# Shaping a minibinder for a Yimella AAA family ATPase

A phenylalanine projects from a helix of the target, an AAA family ATPase from Yimella, and meets both a strand and a helix of an 83-residue minibinder. Nearby, the two proteins pair strand to strand, while another binder helix lies across charged and hydrophobic side chains. All structures and outcomes here come from computation, and none has been measured.

Target sequence: MSFHDLPDSWSKTPITESNLCDVFDLFVSFEDRVRGSIILLVLDEFDRIRQPIVIGDVPHDAGEPPWIFLDQLSDLMDRVGGTVLFARGRMGPALLSAADLRWQQWIAETFGDRLRGCYLATEDEVTAYENCGFDADLAS

Starting binder: RRLRVYLFFYEGSFLAFFFEEILKKLPKEVKEKIAKKKPKKKFPGIKIYEIDLDFLYENVSEEQFEALKEIAEEEAKKLNKEV

Folding the sequences together gives this model.
Amino acid sequence: MSFHDLPDSWSKTPITESNLCDVFDLFVSFEDRVRGSIILLVLDEFDRIRQPIVIGDVPHDAGEPPWIFLDQLSDLMDRVGGTVLFARGRMGPALLSAADLRWQQWIAETFGDRLRGCYLATEDEVTAYENCGFDADLAS
Amino acid sequence: RRLRVYLFFYEGSFLAFFFEEILKKLPKEVKEKIAKKKPKKKFPGIKIYEIDLDFLYENVSEEQFEALKEIAEEEAKKLNKEV
């Protein structure tokens, strides 16, 4: 009953800065990182996880979001309240690429002030975007 | 190739009630094409479904979506009172 590292009442326990990366790590599988993914954690006003969502098979060059789905989700959240945590799942170093920033921009445009944080889930770790470096190709 | 969307359904998830209300009005064959249960789950109490967004939008009207969003707002108020 449960993820190996999550308590039985995990969905009723507020997400915090101390457990957030571990929570992402449980929802973002190794396959999701290998194939490329976007993860959204929808939180209520009490920071409880109310809807984990994984968008899989996201190409390395970012591709294109499922705009209708994202717009419908944003409209729902306008009605019910809450916030969103975003993660990009991929292989490679914790150095932000243009595609990583493009997805961050698309998610920020969709959710506005409801977007609380952006994270990069790579092979062995989950790192907040503000703690990542930038890929050298972004400087060109 | 299409992006794949996976939803995690469990007691209290926002979209589980939403999809249950939509899907119970559809034929079984249509429901199974919209939401495909993923095998090999290791999350007791959590069901993982791959959602065919194109097929969902072809079979559920905008009016039905709006009605369900109103219901979801009411359910969110109930969940907030549990605190």

Each trial makes two swaps in the current lead, the best binder so far, and is compared with it.

## The helix face and the loops

Q: What happens on changing lysine 40 to arginine and glutamate 73 to alanine?

A: The pair is predicted to be neutral, so the starting design stays the current lead. Neither side chain at position 40 holds a steady contact here. Binder Glu73 rests against target Arg79, whereas Ala73 only grazes it and target Val80, suggesting that this packing is dispensable.

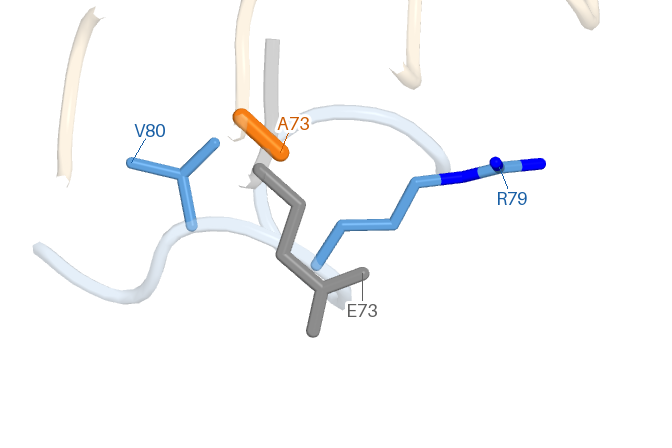
Glutamate 73 to alanine near target Arg79 and Val80, with the old side chain gray, the new one orange and target residues blue. In every panel, a dashed line is a polar contact in that particular model; the text counts only contacts that most of the models share.

Q: What if lysine 40 to arginine comes with serine 13 to threonine?

A: The predicted effect is positive, and both swaps are carried forward. Binder Ser13 only brushes target Arg50 and Gln51, but Thr13, with its extra methyl group, settles against that arginine, as does binder Leu79. Position 40 still has no steady partner, so threonine is the likelier contributor, though it is not tested alone.

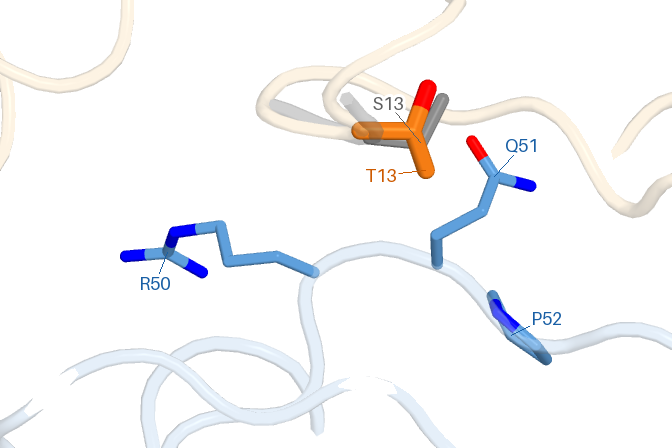
Serine 13 to threonine beside target Arg50, Gln51 and Pro52.

## The binder's N-terminus and contact helices

Q: How does the design fare with arginine 1 to tyrosine and leucine 53 to glutamate?

A: It ranks far lower. Binder Arg1 skims target Asp57, while Tyr1 lies against target Pro59 and Gly63. Binder Glu53 trades leucine's packing on target Phe69 for a hydrogen bond to that residue's backbone and contact with target Pro66. Placing a charge in this hydrophobic patch may cost more than the new contacts return.

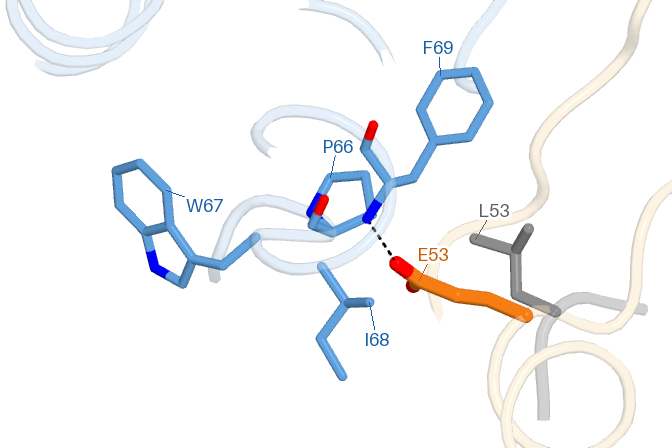
Leucine 53 to glutamate among target Pro66, Trp67, Ile68 and Phe69.

Q: What follows from leucine 3 to valine and asparagine 80 to isoleucine?

A: The combination is predicted to be highly damaging. In the current lead, Leu3 nestles among target Ile55, Val58, Pro65 and Pro66, and binder Asn80 leans on target Phe46. The variant cannot be placed reliably on the target, so there are no new contacts to explain the result.

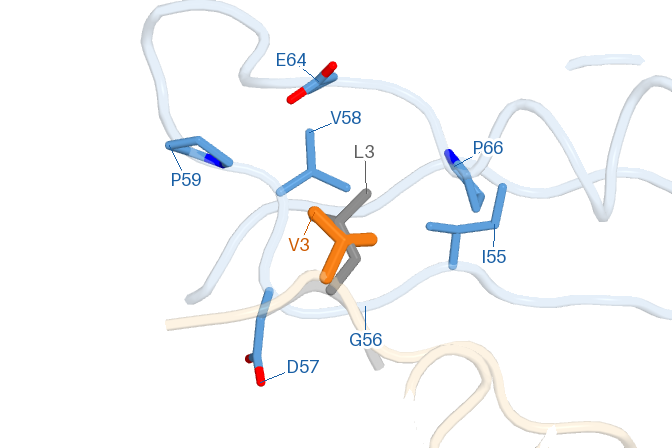
Leucine 3 to valine with target residues including Ile55, Val58 and Pro66.

Q: What do lysine 69 to glutamine and alanine 76 to valine do?

A: The modelled interaction gets much weaker. Binder Lys69 hydrogen-bonds to target Gln72, forms a salt bridge with target Asp75 and lies along target Leu76 and Arg79. Glutamine offers only a hydrogen bond to that arginine, which loses its salt bridge with binder Glu66. A backbone bond between binder Phe8 and target Pro52 also goes. Binder position 76 touches target Val80 either way, making the lost lysine the likelier cause.

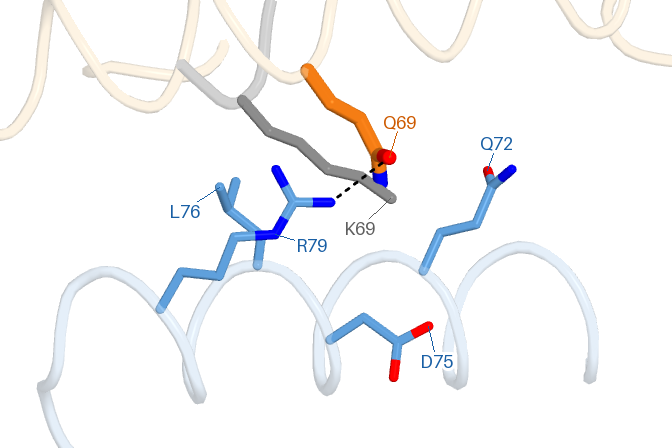
Lysine 69 to glutamine facing target Gln72, Asp75, Leu76 and Arg79.

Q: And leucine 3 to tyrosine with leucine 53 to valine?

A: The predicted effect is negative. Binder Tyr3 keeps leucine's partners and adds others, including target Trp103 and the backbone of target Gly63 and Glu64. Binder Val53 still meets target Phe69. However, binder Tyr57 exchanges its hydrogen bond to that residue's backbone for packing, and binder Arg4 stops packing against target Asp57. These shifts may outweigh the gains.

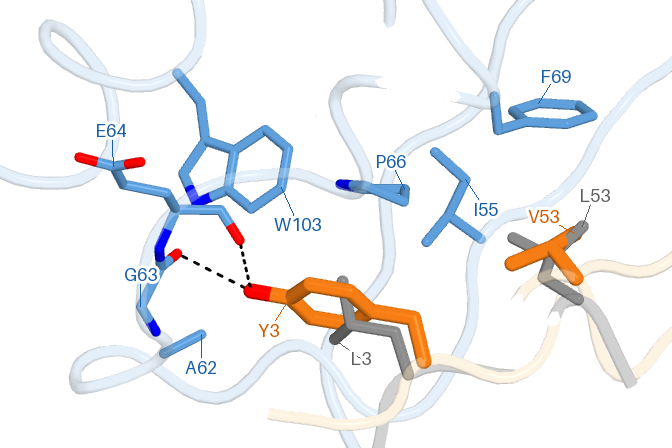
Leucine 3 to tyrosine and leucine 53 to valine, with target Ile55, Gly63, Glu64, Phe69 and Trp103.

## Around the target's Arg50

Q: What comes of isoleucine 48 to valine and leucine 79 to alanine?

A: This pair is predicted to be beneficial and joins the current lead. Binder position 48 has no lasting contact before or after. Binder Leu79 has a backbone hydrogen bond to target Arg48 and packs against target Arg50, while Ala79 only grazes them. Meanwhile, binder Gly12 gains a backbone hydrogen bond to target Arg50, and binder Phe14 reaches target Asp44. Less bulk may let these residues settle closer.

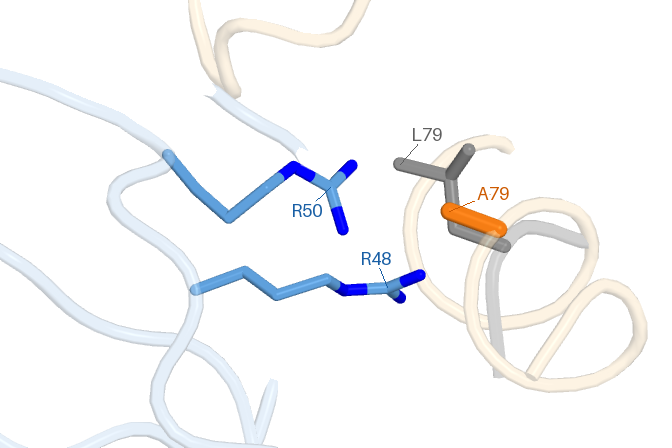
Leucine 79 to alanine next to target Arg48 and Arg50.

Q: How do threonine 13 to isoleucine and asparagine 80 to serine compare with the current lead?

A: Together they rank far lower. Binder Ile13 keeps the contact with target Arg50 and adds target Gln51, but binder Ser80 lets go of target Phe46. Binder Tyr10 gains a hydrogen bond to target Ser11 while losing its hold on target Pro52 and the Ile49 backbone. The losses at either site could be responsible.

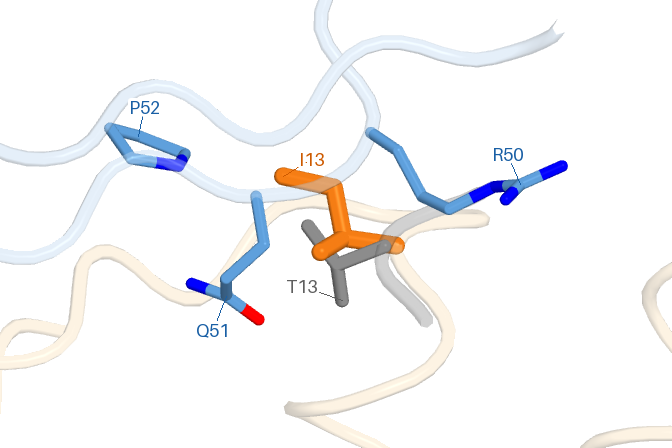
Threonine 13 to isoleucine beside target Arg50, Gln51 and Pro52.

## The paired strands

Q: What is the effect of arginine 2 to tyrosine and leucine 7 to valine?

A: It is predicted to be deleterious. Binder Tyr2 makes glancing contact with target Asp57, where arginine has no steady partner. Binder Leu7 sits against target Ile53, but Val7 only brushes target Gln51 and Pro52, probably because it is too short. Binder Leu53 also parts from target Pro66.

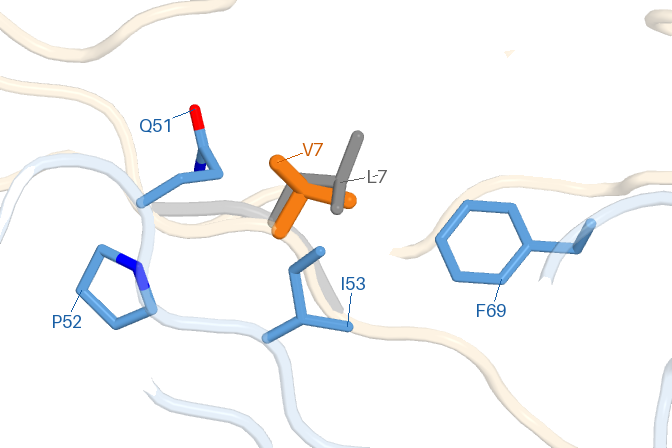
Leucine 7 to valine with target Gln51, Pro52, Ile53 and Phe69.

Q: What about tyrosine 6 to phenylalanine and leucine 7 to tyrosine?

A: The modelled interaction gets weaker. Binder Phe6 preserves the backbone pairing and packing with target Val54. Binder Tyr7 retains target Ile53 and reaches target Gln51 and Phe69, yet the salt bridge from binder Arg4 to target Asp57 disappears, along with contacts to target Asp44 and Pro66. The larger ring may disturb the fit elsewhere.

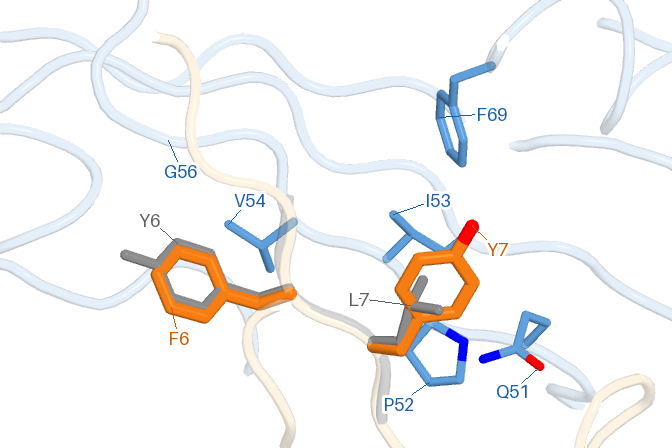
Tyrosine 6 to phenylalanine and leucine 7 to tyrosine, with target Gln51, Ile53, Val54 and Phe69.

## Along the binder's C-terminal helix

Q: Where do glutamate 11 to leucine and lysine 69 to histidine leave the design?

A: It ranks much lower. Binder position 11 has no steady contact in either form. Binder His69 still touches target Leu76 and Arg79 but lacks lysine's bonds to target Gln72 and Asp75. Shorter and mostly uncharged, histidine seems poorly suited to making them.

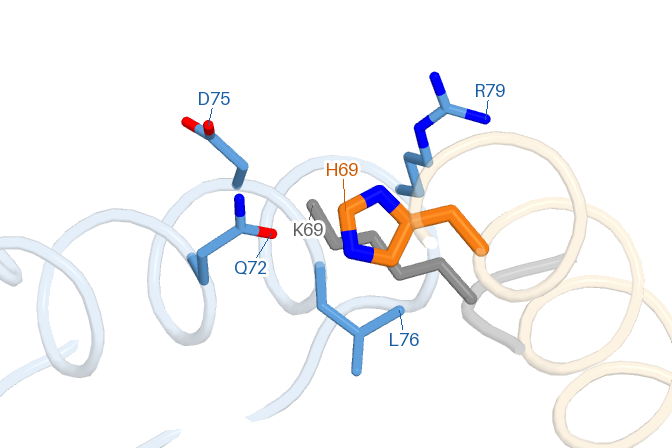
Lysine 69 to histidine facing target Gln72, Asp75, Leu76 and Arg79.

Q: What happens with leucine 68 to phenylalanine and lysine 69 to arginine?

A: The swaps are predicted to be advantageous, and both are kept. Binder Phe68 reaches target Leu76, where leucine has no steady contact. Binder Arg69 preserves lysine's packing and its hydrogen bond to target Gln72, though not the salt bridge with target Asp75. Binder Phe14 also gains target Leu76 while leaving target Asp44. Fuller burial of that leucine may offset the losses, which include binder Arg4's salt bridge and binder Thr13's packing, but neither swap can be credited alone.

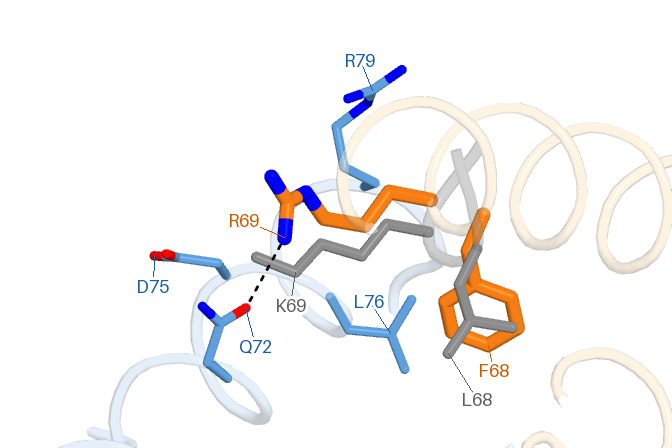
Leucine 68 to phenylalanine and lysine 69 to arginine, with target Gln72, Asp75, Leu76 and Arg79.

Q: How do leucine 15 to histidine and asparagine 80 to tyrosine fare?

A: The predicted effect is strongly negative. In the current lead, the backbone of Leu15 bonds to target Gln51, and binder Asn80 rests on target Phe46. No trustworthy arrangement emerges for the variant, so the cause remains open.

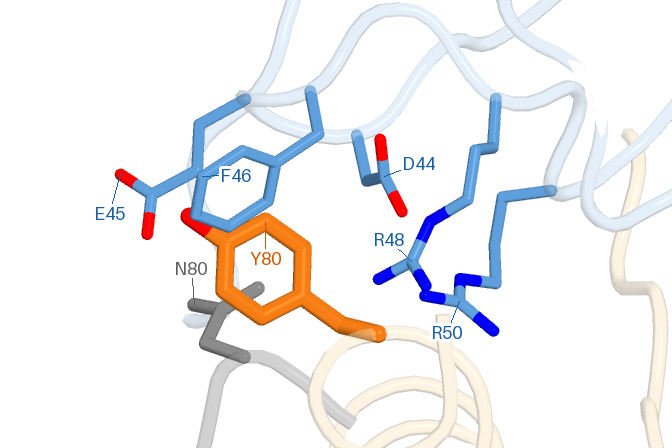
Asparagine 80 to tyrosine, laid onto the earlier design's pose, near target Asp44, Glu45, Phe46, Arg48 and Arg50.

## The central strand and its neighbours

Q: What results from phenylalanine 8 to leucine and phenylalanine 65 to leucine?

A: The modelled interaction gets far weaker. Binder Leu8 still touches target Phe27 and Pro52 but loses the backbone pairing with that proline. Binder Tyr10 loses its bond to the backbone of target Ile49, and binder Leu7 leaves target Gln51 and Phe69. Binder position 65 only skims target Gln72 either way, which suggests that the ring at position 8 helps seat the strand.

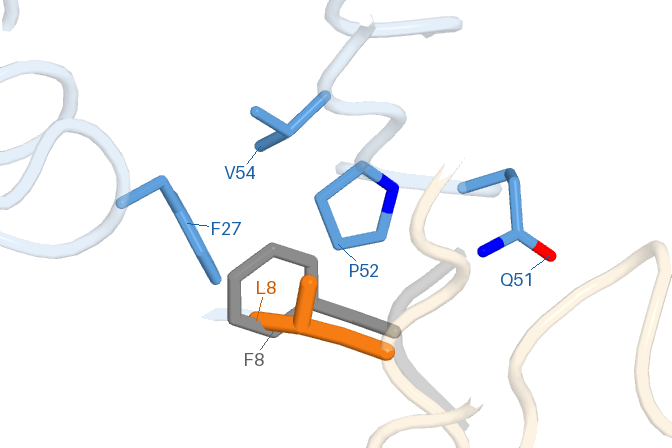
Phenylalanine 8 to leucine against target Phe27, Gln51, Pro52 and Val54.

Q: What if phenylalanine 8 to leucine is paired with isoleucine 46 to serine?

A: This is predicted to be severely deleterious. The swaps remove the ring lying on target Phe27 and Pro52 and the hydrophobic side chain meeting target Trp10. Losing both plausibly matters, but the variant's placement is too uncertain to show how.

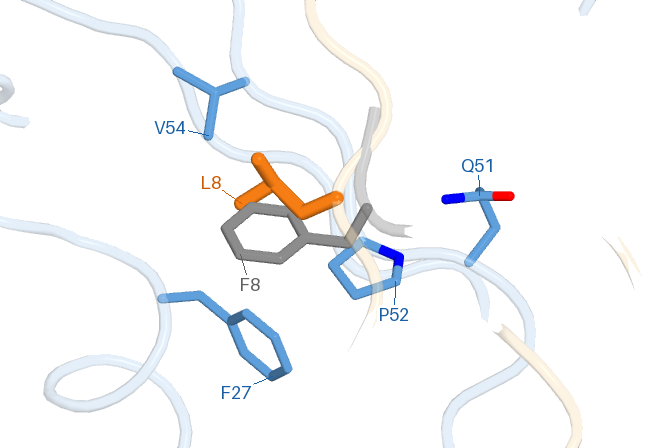
Phenylalanine 8 to leucine, with target Phe27, Gln51, Pro52 and Val54 drawn.

Q: How does the design respond to arginine 4 to methionine and phenylalanine 14 to leucine?

A: It ranks lower. Binder Met4 keeps the backbone bond to target Gly56 and removes a like charge near target Arg35, but gives up target Asp57. Binder Leu14 holds target Arg50, Leu76 and Val80 while losing target Val42 and Gln51, so it may fill this pocket less completely.

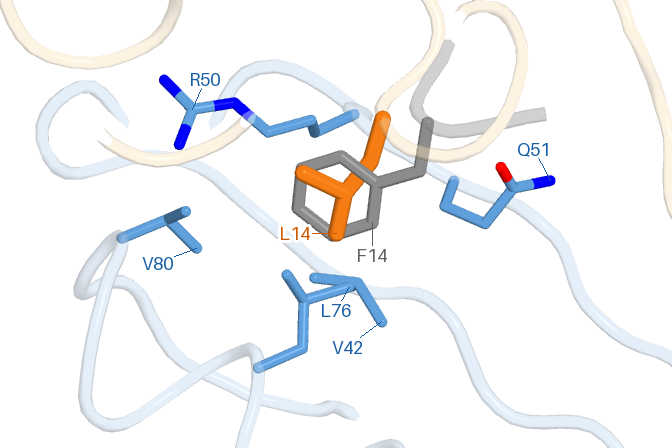
Phenylalanine 14 to leucine among target Val42, Arg50, Gln51, Leu76 and Val80.

Q: What do valine 5 to isoleucine and arginine 69 to glutamate bring?

A: They are predicted to be very damaging. Binder Ile5 keeps target Phe69 and adds target Ile55. Binder Glu69 forms a salt bridge with target Arg79 but abandons target Gln72 and Asp75. Repulsion from that aspartate and the missing hydrogen bond may outweigh the new charge pair.

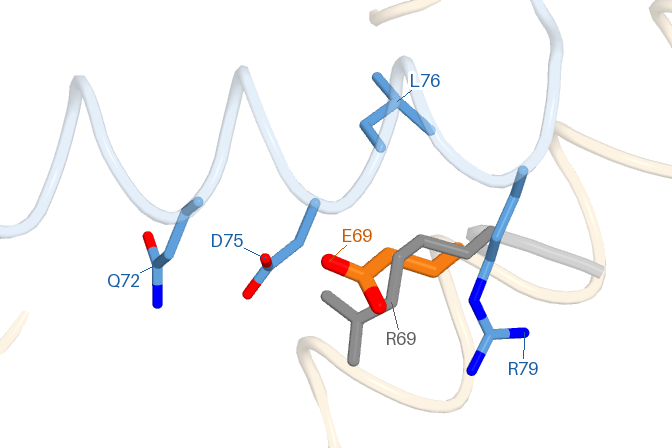
Arginine 69 to glutamate facing target Gln72, Asp75, Leu76 and Arg79.

## The whole interface

The best design ranks far higher than the start. It carries serine 13 to threonine, lysine 40 to arginine, isoleucine 48 to valine, leucine 68 to phenylalanine, lysine 69 to arginine and leucine 79 to alanine. Its interface is confidently predicted, and binder Arg40 now forms a salt bridge with target Asp32.

Final binder: RRLRVYLFFYEGTFLAFFFEEILKKLPKEVKEKIAKKKPRKKFPGIKVYEIDLDFLYENVSEEQFEAFREIAEEEAKKANKEV

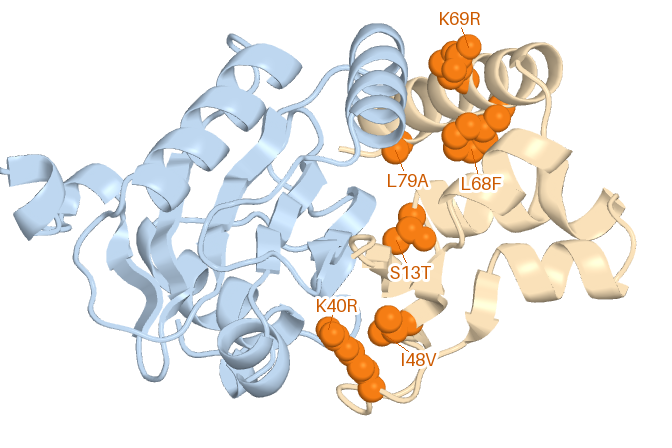
The final complex, with the target pale blue, the binder pale orange and side chains that differ from the start as orange spheres.

Because the swaps come in pairs, preferences at single positions are inferences. The predictions favor a binder strand whose backbone pairs with target Pro52, Val54 and Gly56, with leucine at binder position 7 and phenylalanine at 8. Around it they favor hydrophobic packing: binder Leu3 by target Ile55, binder Leu53 on target Phe69, and binder Phe14 and Phe68 over target Leu76. Binder position 69 does best with a long, positive side chain that reaches target Gln72 and Asp75. Threonine suits binder position 13, alanine suffices at 79, and asparagine is preferred at 80, against target Phe46.

The predictions argue against shrinking the rings at binder positions 8 and 14, putting valine or tyrosine at 3 or 7, introducing glutamate at 53, or using glutamine, histidine or glutamate at 69. Above all, they favor adding packing while preserving the strand pairing and the hydrogen bond to target Gln72.